Researcher: The target is an Activator of Hsp90 ATPase homologue 1/2-like C-terminal domain-containing protein from Bacteroidota.

Target sequence: MKRSIRYEKTYPHPPEKLWKLIADSKILSEWLMPNDLLPVVGHKFTFKTKPGPGFDGIVYCVVLEVVVNEKLVYSWTGGPIKNSMVSWTLTALNGETHLLFEHTGFEGLAPVAISFLLGRGWKKNIYKLFDQRLKLIR

Starting nanobody, numbered sequentially along the chain: QVQLAESGGGLVQPGGSLRLSCSASGGTDSIVIMGWYRQAPGKQRELVASIATLDPKTTNYADSVKGRFTISRDNVEKRVYLEMNNLKPEDTAVYYCNADGAIDEYWGQGTQVTVSS

Here is the predicted structure of the unmutated complex.
């Protein structure tokens, strides 16, 4: 049993703004979770949130790929999810930016069930909340 | 517990080629990235190349080896390869396989690569 999350949207903003939204630790903490991300390959960081049954409230991450203003990839390990991968791909399009978001590697009953919850959170941010936040980023 | 086994090192002339292999065994499910580091005498260990376990297209290379070295993986055998082409004397080092997770990190024993006339 396997699942992947994939969302795409084009925004009327340059890729540098989208990059800040996904790769600046302070900005990322405002919409996702408190974190210590640095966009440097090999950097280990965490997201911290409320604990739950079978989950200590900590998502453990390793930065896997960085191309400034274009690509950010990191692993995502937490609770029953032993290995998954988050990928942000930004493509410049005549003053606009196309975002491709993927969260892959959900395997097994519990990880797949959790992926539906994560998918709703990702979807709400990408399709709705990012529009408002991008207007506030310089 | 993950165990790493390296092979493929040796002596080669400048311009030559070598292929390093690293196999991982044990509880490998938590490993998110594998790769190769190298250390020359008197220098710090440095990243050579790395590859994500979930996507063989997610790779990184040191600038000094781009275009000459290629990292790849065998999904069936849980192996990682480093194809080293156009070798130079400055590539001489002990090459270490590395398997890294968010919490755990594992190293091989190292294999010597010597590039000399």
């Amino acid at each position: 049993m396997k699942r992947s999350i994939r969302y795409e949207k084009t925004y009327p903003h340059p890729p540098e703004k989208l990059w800040k939204l996904i790769a600046d630790s302070k900005i990322l903490s405002e919409w996702l979770m408190p974190n210590d991300l640095l966009p440097v390959v090999g950097h280990k960081f965490t997201f911290k949130t409320k604990p739950g049954p079978g989950f200590d409230g900590i998502v453990y991450c390793v930065v896997l790929e960085v191309v400034v203003n274009e690509k950010l990839v990191y692993s995502w390990t937490g609770g029953p999810i032993k290995n998954s991968m988050v990928s942000w791909t930004l493509t410049a399009l005549n003053g606009e930016t196309h975002l491709l978001f993927e969260h892959t590697g959900f395997e097994g009953l519990a990880p797949v069930a959790i992926s539906f919850l994560l998918g709703r959170g990702w979807k709400k941010n990408i399709y709705k909340l990012f529009d408002q936040r991008l207007k506030l980023i310089r | 517990q993950v165990q790493l086994a390296e092979s493929g090192g040796g002596l080669v002339q400048p311009g030559g080629s070598l292929r390093l292999s690293c196999s991982a065994s044990g509880g490998t499910d938590s490993i998110v990235i594998m790769g190769w580091y190298r250390q020359a005498p008197g220098k710090q260990r440095e990243l050579v190349a790395s590859i994500a376990t979930l996507d063989p297209k997610t790779t990184n290379y040191a600038d000094s080896v781009k275009g000459r070295f290629t990292i790849s993986r065998d999904n069936v055998e849980k192996r990682v390869y480093l194809e080293m082409n156009n070798l130079k004397p400055e590539d001489t080092a002990v090459y270490y396989c590395n398997a890294d997770g968010a919490i755990d990190e594992y190293w091989g024993q190292g294999t010597q690569v010597t590039v000399s006339s």

Modeller: All structures and binding effects here are model predictions, and experiments might show something different.

Researcher: What does S30A/D104N do to the starting design?

Modeller: The modelled interface deteriorates sharply. Binder Ser30 in CDR1 only grazes target Lys82, and Asp104 in CDR3 only grazes target Lys44, yet the variant cannot be placed reliably on the target. A hydroxyl and a negative charge go together, so neither loss can take the blame alone. The starting design remains the template, the design each step builds on.

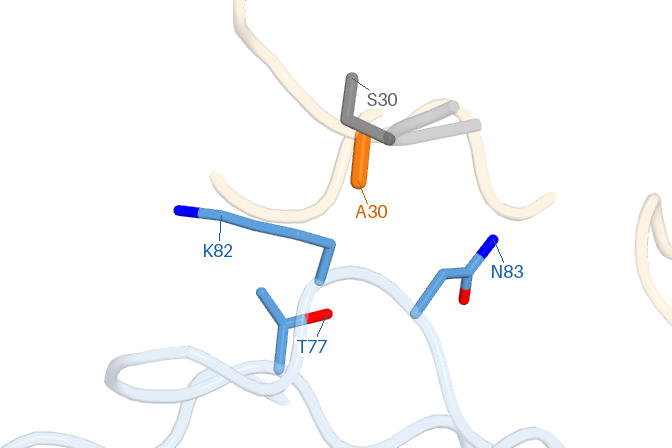
S30A near target Thr77, Lys82 and Asn83, with the old side chain gray, the new one orange and target residues blue. Throughout, dashed lines are the polar contacts of just the one model drawn; the description keeps to bonds found in a majority of the models.

Researcher: What about T53I in CDR2?

Modeller: It is predicted to be very damaging. Binder Thr53 hydrogen-bonds to Asn83 in a target loop, and with isoleucine no dependable pose emerges. Losing the hydroxyl beside a polar partner may be the cause, though extra bulk could also matter. The edit is dropped.

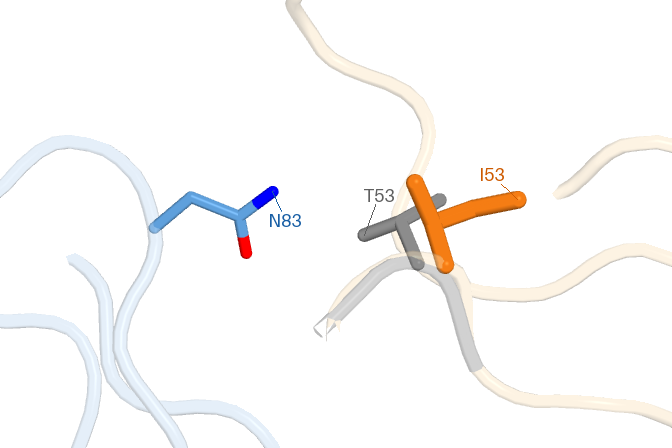
T53I beside target Asn83.

Researcher: And I103P in CDR3?

Modeller: The modelled interface improves. Like the isoleucine, binder Pro103 rests against target Tyr60, and it adds a backbone hydrogen bond to target Lys44. Binder Gly101 gives up its own bond to that lysine, and Thr58 loses contact with target Glu65. Proline restricts the backbone, which may hold the loop in a suitable shape. This becomes the template.

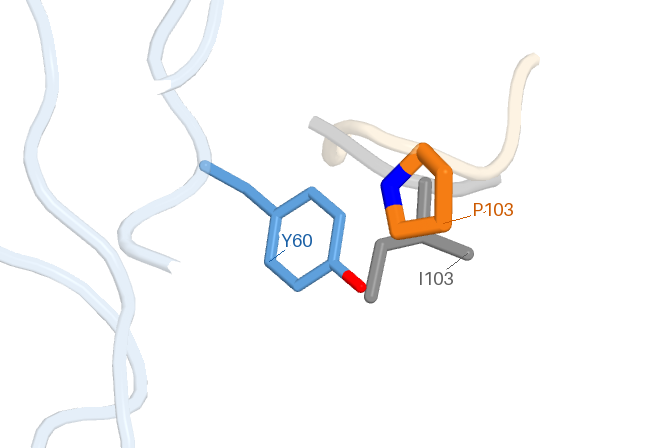
I103P with target Tyr60.

Researcher: How does I33Y in CDR1 fare?

Modeller: It is computed to be unfavorable. Binder Ile33 lies against target Leu64, while tyrosine reaches Val62 as well. The wider contact does not explain the setback, although a compact aliphatic group may fit these strand residues more comfortably. Ile33 stays.

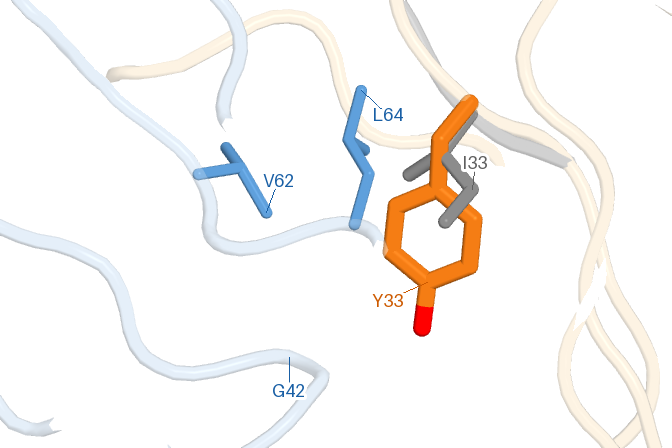
I33Y among target Gly42, Val62 and Leu64.

Researcher: What happens with L54Y in CDR2?

Modeller: That is predicted to be severely damaging. In the template, binder Leu54 sits against target Asn83, Ser84 and Gly105. The tyrosine variant has no trustworthy pose, so I can only suggest that a rigid ring is hard to accommodate there. Leucine is retained.

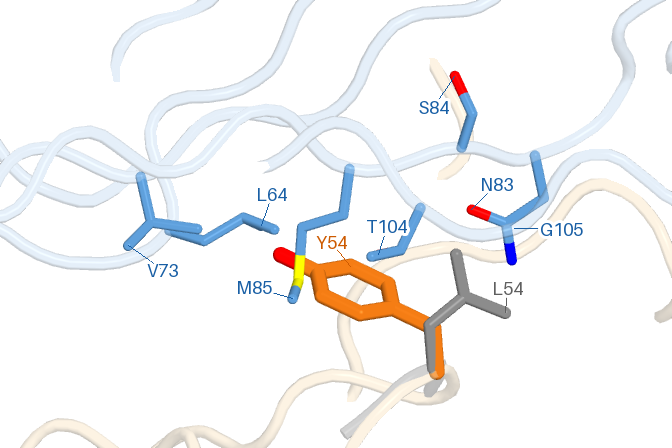
L54Y, with the variant laid onto the earlier design's pose, near target Leu64, Val73, Asn83, Ser84, Met85, Thr104 and Gly105.

Researcher: What does D100I do in CDR3?

Modeller: The modelled interface improves greatly. Binder Asp100 forms a salt bridge with target Lys44, whereas isoleucine fits against Gly42, Lys44 and Val62. Lysine has a long hydrocarbon stem, so covering this patch with a nonpolar group plausibly outweighs an ion pair that competes with water.

Elsewhere, binder Val32 gains target Leu64, and framework Leu47 gains target Val41. Target Asn83 now hydrogen-bonds to the backbone of binder Asp29 instead of to Ile31 and Thr53, and binder Leu54 leaves target Ser84. Ile100 joins the template.

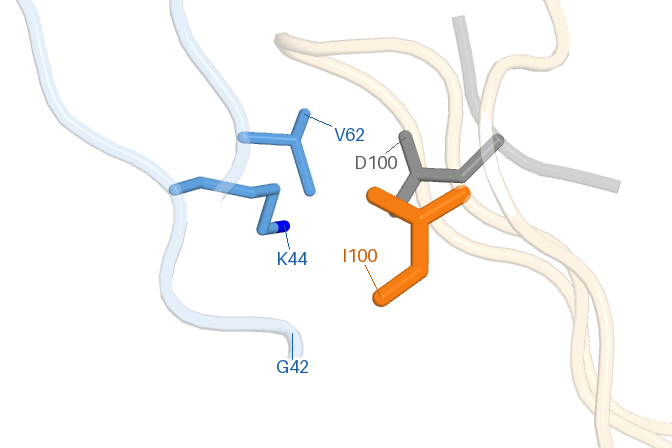
D100I against target Gly42, Lys44 and Val62.

Researcher: With that template, what about L54N?

Modeller: The edit is computed to be unfavorable. Binder Leu54 now contacts target Asn83 and Met85, but asparagine merely brushes Asn83. A polar amide is probably a poor substitute for hydrocarbon beside methionine, and the template is unchanged.

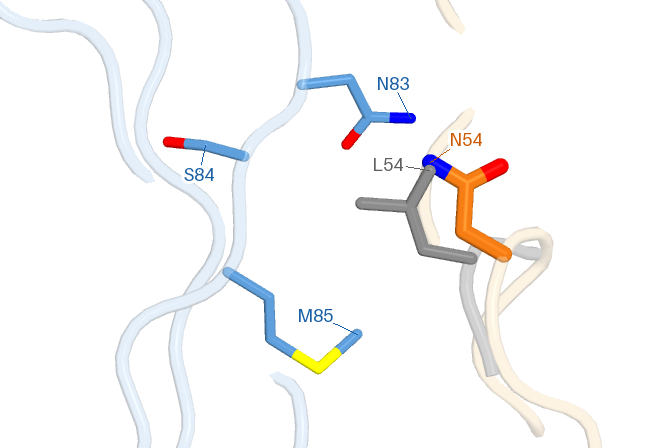
L54N near target Asn83, Ser84 and Met85.

Researcher: And L54F?

Modeller: Here the modelled interface deteriorates markedly. Phenylalanine touches the same target residues as leucine, Asn83 and Met85, so the contacts offer no explanation. Being hydrophobic appears insufficient, and shape may matter too. Leu54 remains.

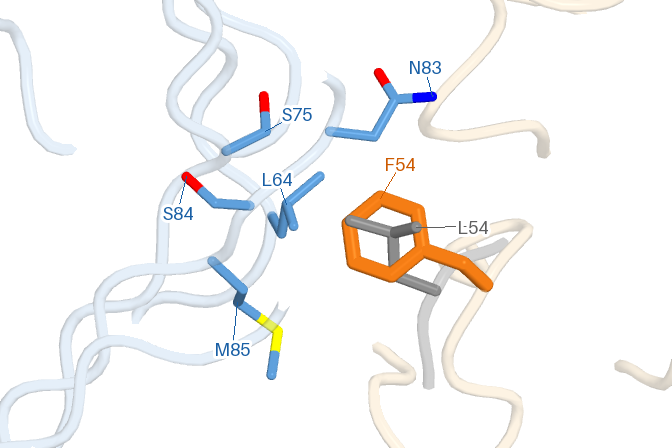
L54F with target Leu64, Ser75, Asn83, Ser84 and Met85.

Researcher: How does L54Y behave now that Ile100 is present?

Modeller: It is again predicted to be very damaging, and is discarded. Leucine's fit against target Asn83 and Met85 gives way to a complex that cannot be modelled with confidence. Together with phenylalanine, this suggests the site accepts aromatic rings poorly.

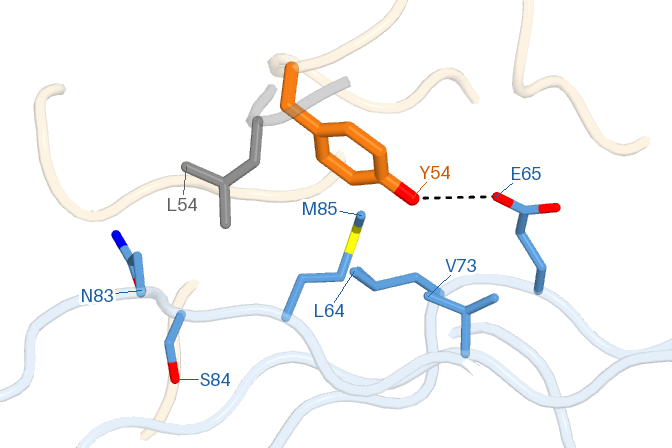
L54Y near target Leu64, Glu65, Val73, Asn83, Ser84 and Met85.

Researcher: What comes of I100F?

Modeller: It is computed to be strongly unfavorable. The ring keeps target Lys44 and Val62 but misses Gly42, and binder Val32 loses target Val62 and Leu64. Target Asn83 reverts from binder Asp29 to Ile31 and Thr53, and binder Leu54 regains target Ser84. The larger side chain seems to undo the seating that isoleucine allows, so Ile100 stays.

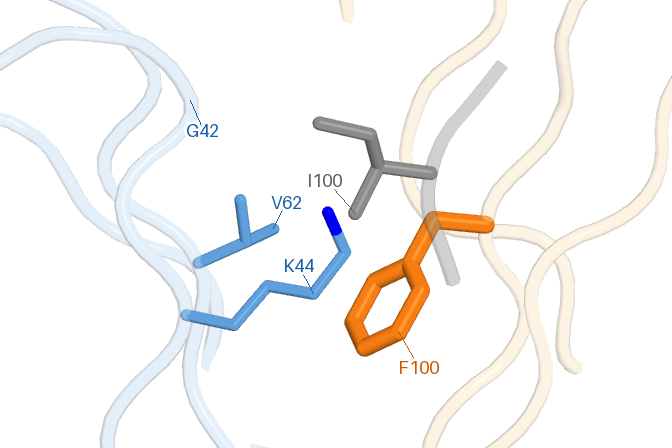
I100F beside target Gly42, Lys44 and Val62.

Researcher: What about T59D in CDR2?

Modeller: The modelled interface deteriorates. Both threonine and aspartate make only marginal contact with target Glu65, but aspartate brings a like charge near it, which may be the cost. Nearby, binder Thr58 gives up target Leu64 and gains a hydrogen bond to Glu65, Ala52 picks up Leu64, and Pro56 replaces Asp55 against target Met85. We keep Thr59.

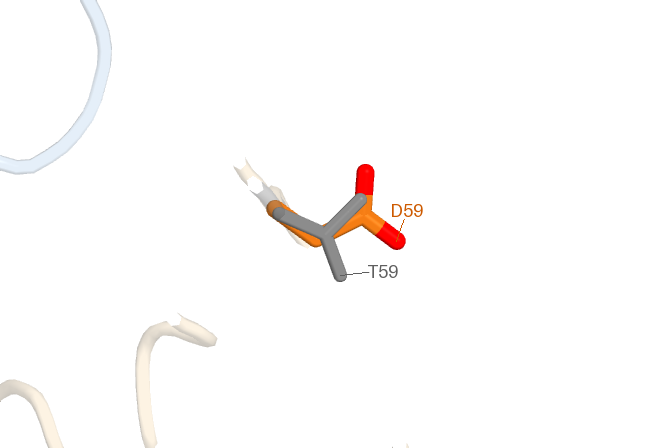
T59D, with no target residue close enough to be drawn.

Researcher: And L54M/T58I together?

Modeller: The pair is predicted to be advantageous. Binder Met54 keeps target Asn83 and Met85 and adds Ser84. Ile58 keeps threonine's contacts with target Leu64 and Glu65 and adds Met85. A flexible chain and a branched hydrocarbon may cover this largely nonpolar area better, but their contributions cannot be separated.

Binder Pro103 also regains target Tyr60 and Glu105 meets target Lys44, while Asp55 leaves target Met85 and Asn60 leaves target Glu65. Both edits enter the template.

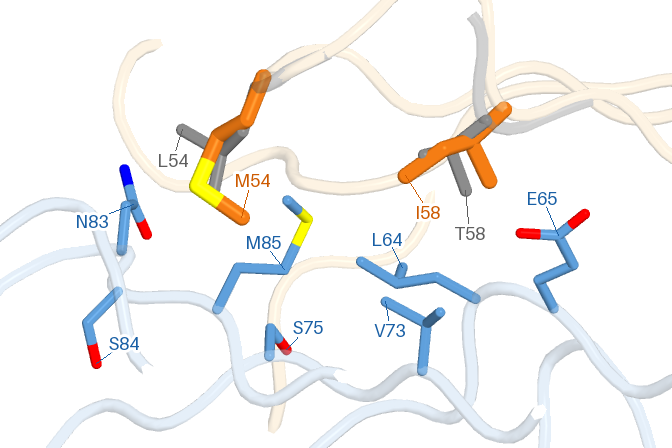
L54M/T58I with target Leu64, Glu65, Val73, Ser75, Asn83, Ser84 and Met85.

Researcher: What does I100F do in this setting?

Modeller: Once more, the modelled interface deteriorates sharply. Phenylalanine holds target Lys44 and Val62 without Gly42. Binder Val32 comes away from target Val62 and Leu64, and Leu47 from target Val41. The repeated pattern suggests that excess bulk here disturbs packing across the interface. Isoleucine is kept.

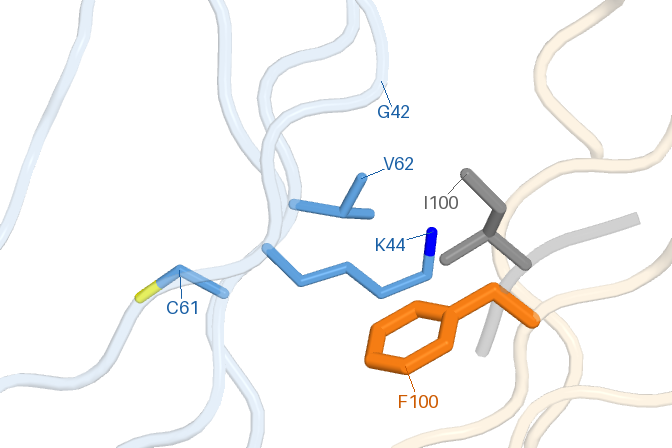
I100F near target Gly42, Lys44, Cys61 and Val62.

Researcher: How about A102G in CDR3?

Modeller: It is predicted to be highly damaging. Binder Ala102 rests on target Tyr60, whereas glycine only skims Lys44 and Val62, and binder Glu105 loses its packing against Lys44. Removing the methyl probably both sacrifices the ring contact and loosens the loop. Ala102 stays.

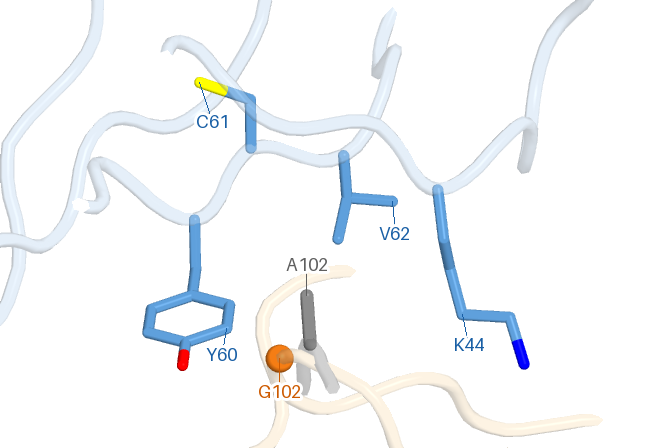
A102G with target Lys44, Tyr60, Cys61 and Val62.

Researcher: What is the result of I58Y/P103A?

Modeller: The combination is computed to be very unfavorable and is not carried forward. Binder Tyr58 adds target Val73 to isoleucine's partners, Leu64, Glu65 and Met85. Ala103 still touches target Tyr60 but lacks proline's backbone bond to Lys44.

Binder Ile33, Ala52 and Thr53 gain contacts, while Asp29, Val32 and Leu47 lose theirs with target Asn83, Leu64 and Val41, respectively. This step cannot show which edit is responsible.

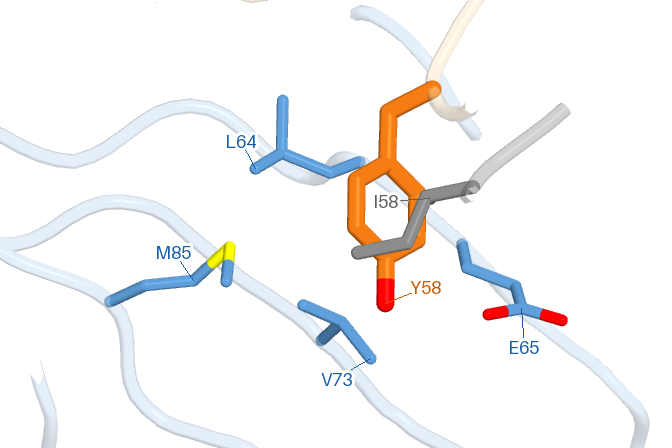
I58Y near target Leu64, Glu65, Val73 and Met85.

Researcher: And S30T/I58L?

Modeller: The modelled interface deteriorates greatly, conservative as both edits look. Binder Thr30 hardly reaches target Asn83, just like serine, and Leu58 keeps isoleucine's partners while adding target Val73. The contacts do not account for this. Altered branching at either position could matter, and neither edit is kept.

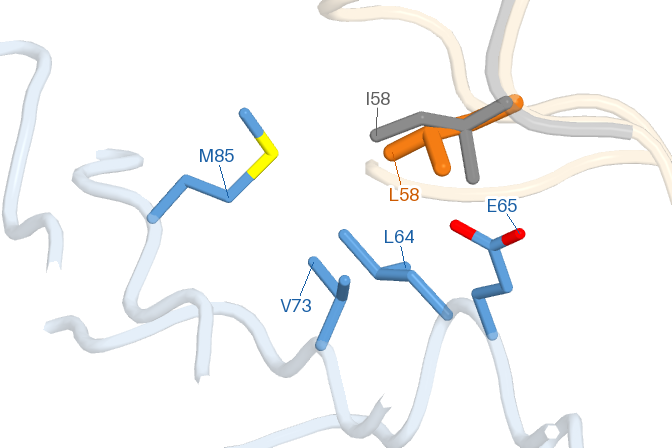
I58L beside target Leu64, Glu65, Val73 and Met85.

Researcher: What does S30R do?

Modeller: It is predicted to be tolerated, with essentially no change. Binder Ser30's faint contact with target Asn83 becomes an equally faint one with Tyr60. Arginine probably stays mostly in solvent, and the template keeps serine.

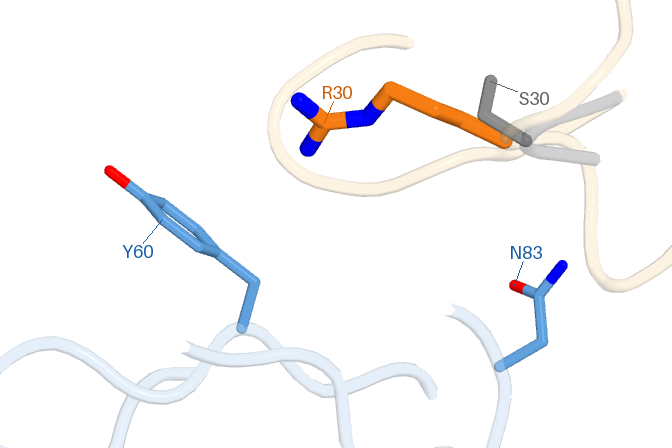
S30R near target Tyr60 and Asn83.

Researcher: What about I58Y alone?

Modeller: It is computed to be strongly unfavorable. Tyrosine again adds target Val73 to Leu64, Glu65 and Met85, but the nanobody shifts. Binder Val32 loses target Val62 and Leu64, which Ile33 and Ala52 respectively pick up, and the backbone bond to target Asn83 passes from binder Asp29 to Ile31. The ring seems too large for the existing pose. It suffices for a large setback, leaving the effect of P103A unresolved. Ile58 stays.

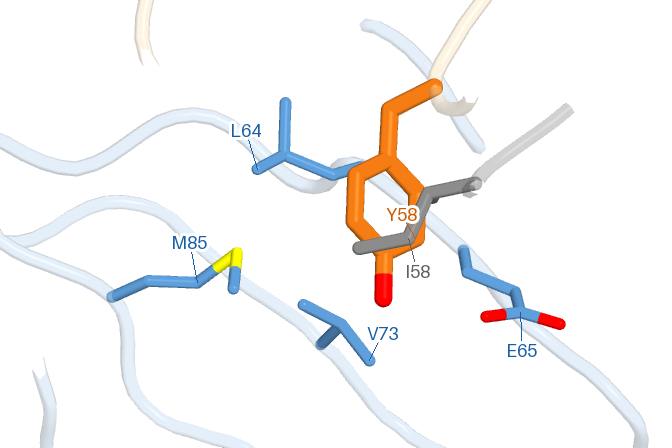
I58Y with target Leu64, Glu65, Val73 and Met85.

Researcher: Which design comes out best overall?

Modeller: The template carrying L54M/T58I/D100I/I103P. Its modelled interface is confident and greatly improved over the start.

Its sequence is: QVQLAESGGGLVQPGGSLRLSCSASGGTDSIVIMGWYRQAPGKQRELVASIATMDPKITNYADSVKGRFTISRDNVEKRVYLEMNNLKPEDTAVYYCNAIGAPDEYWGQGTQVTVSS

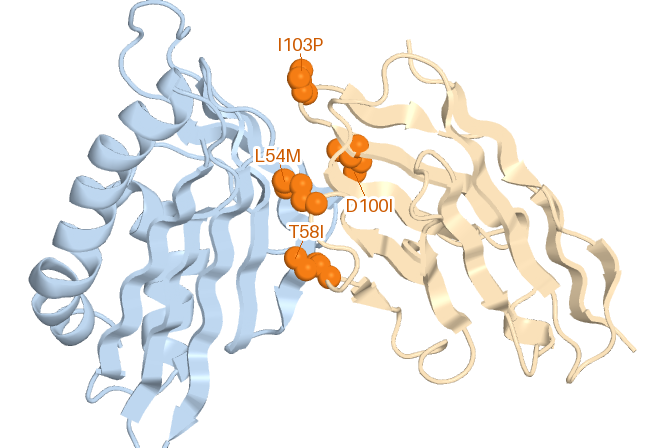
The whole final complex, with the target pale blue, the binder pale orange and side chains that differ from the start as orange spheres.

Researcher: So what does this target want from a binder?

Modeller: The predictions favor closely fitted aliphatic side chains across its strands. Binder Ile100, the edit with the largest computed gain, covers target Gly42, Lys44 and Val62. Val32 and Ile33 meet target Leu64, and framework Leu47 meets target Val41. Flexible Met54 and branched Ile58, supported as a pair, flank target Met85. Against target Tyr60, the predictions favor Ala102's methyl and Pro103's ring.

Polar contacts complete the modelled interface. The backbones of binder Asp29 and Pro103 bond to target Asn83 and Lys44, respectively, Asn60 bonds to the backbone of target Leu64, and Glu105 forms a salt bridge with Lys44.

The predictions argue against aromatic rings at binder positions 33, 54, 58 and 100, even where they touch more of the target. They also disfavor asparagine at 54, aspartate at 59 or 100, glycine at 102 and, in the starting design, isoleucine at 53.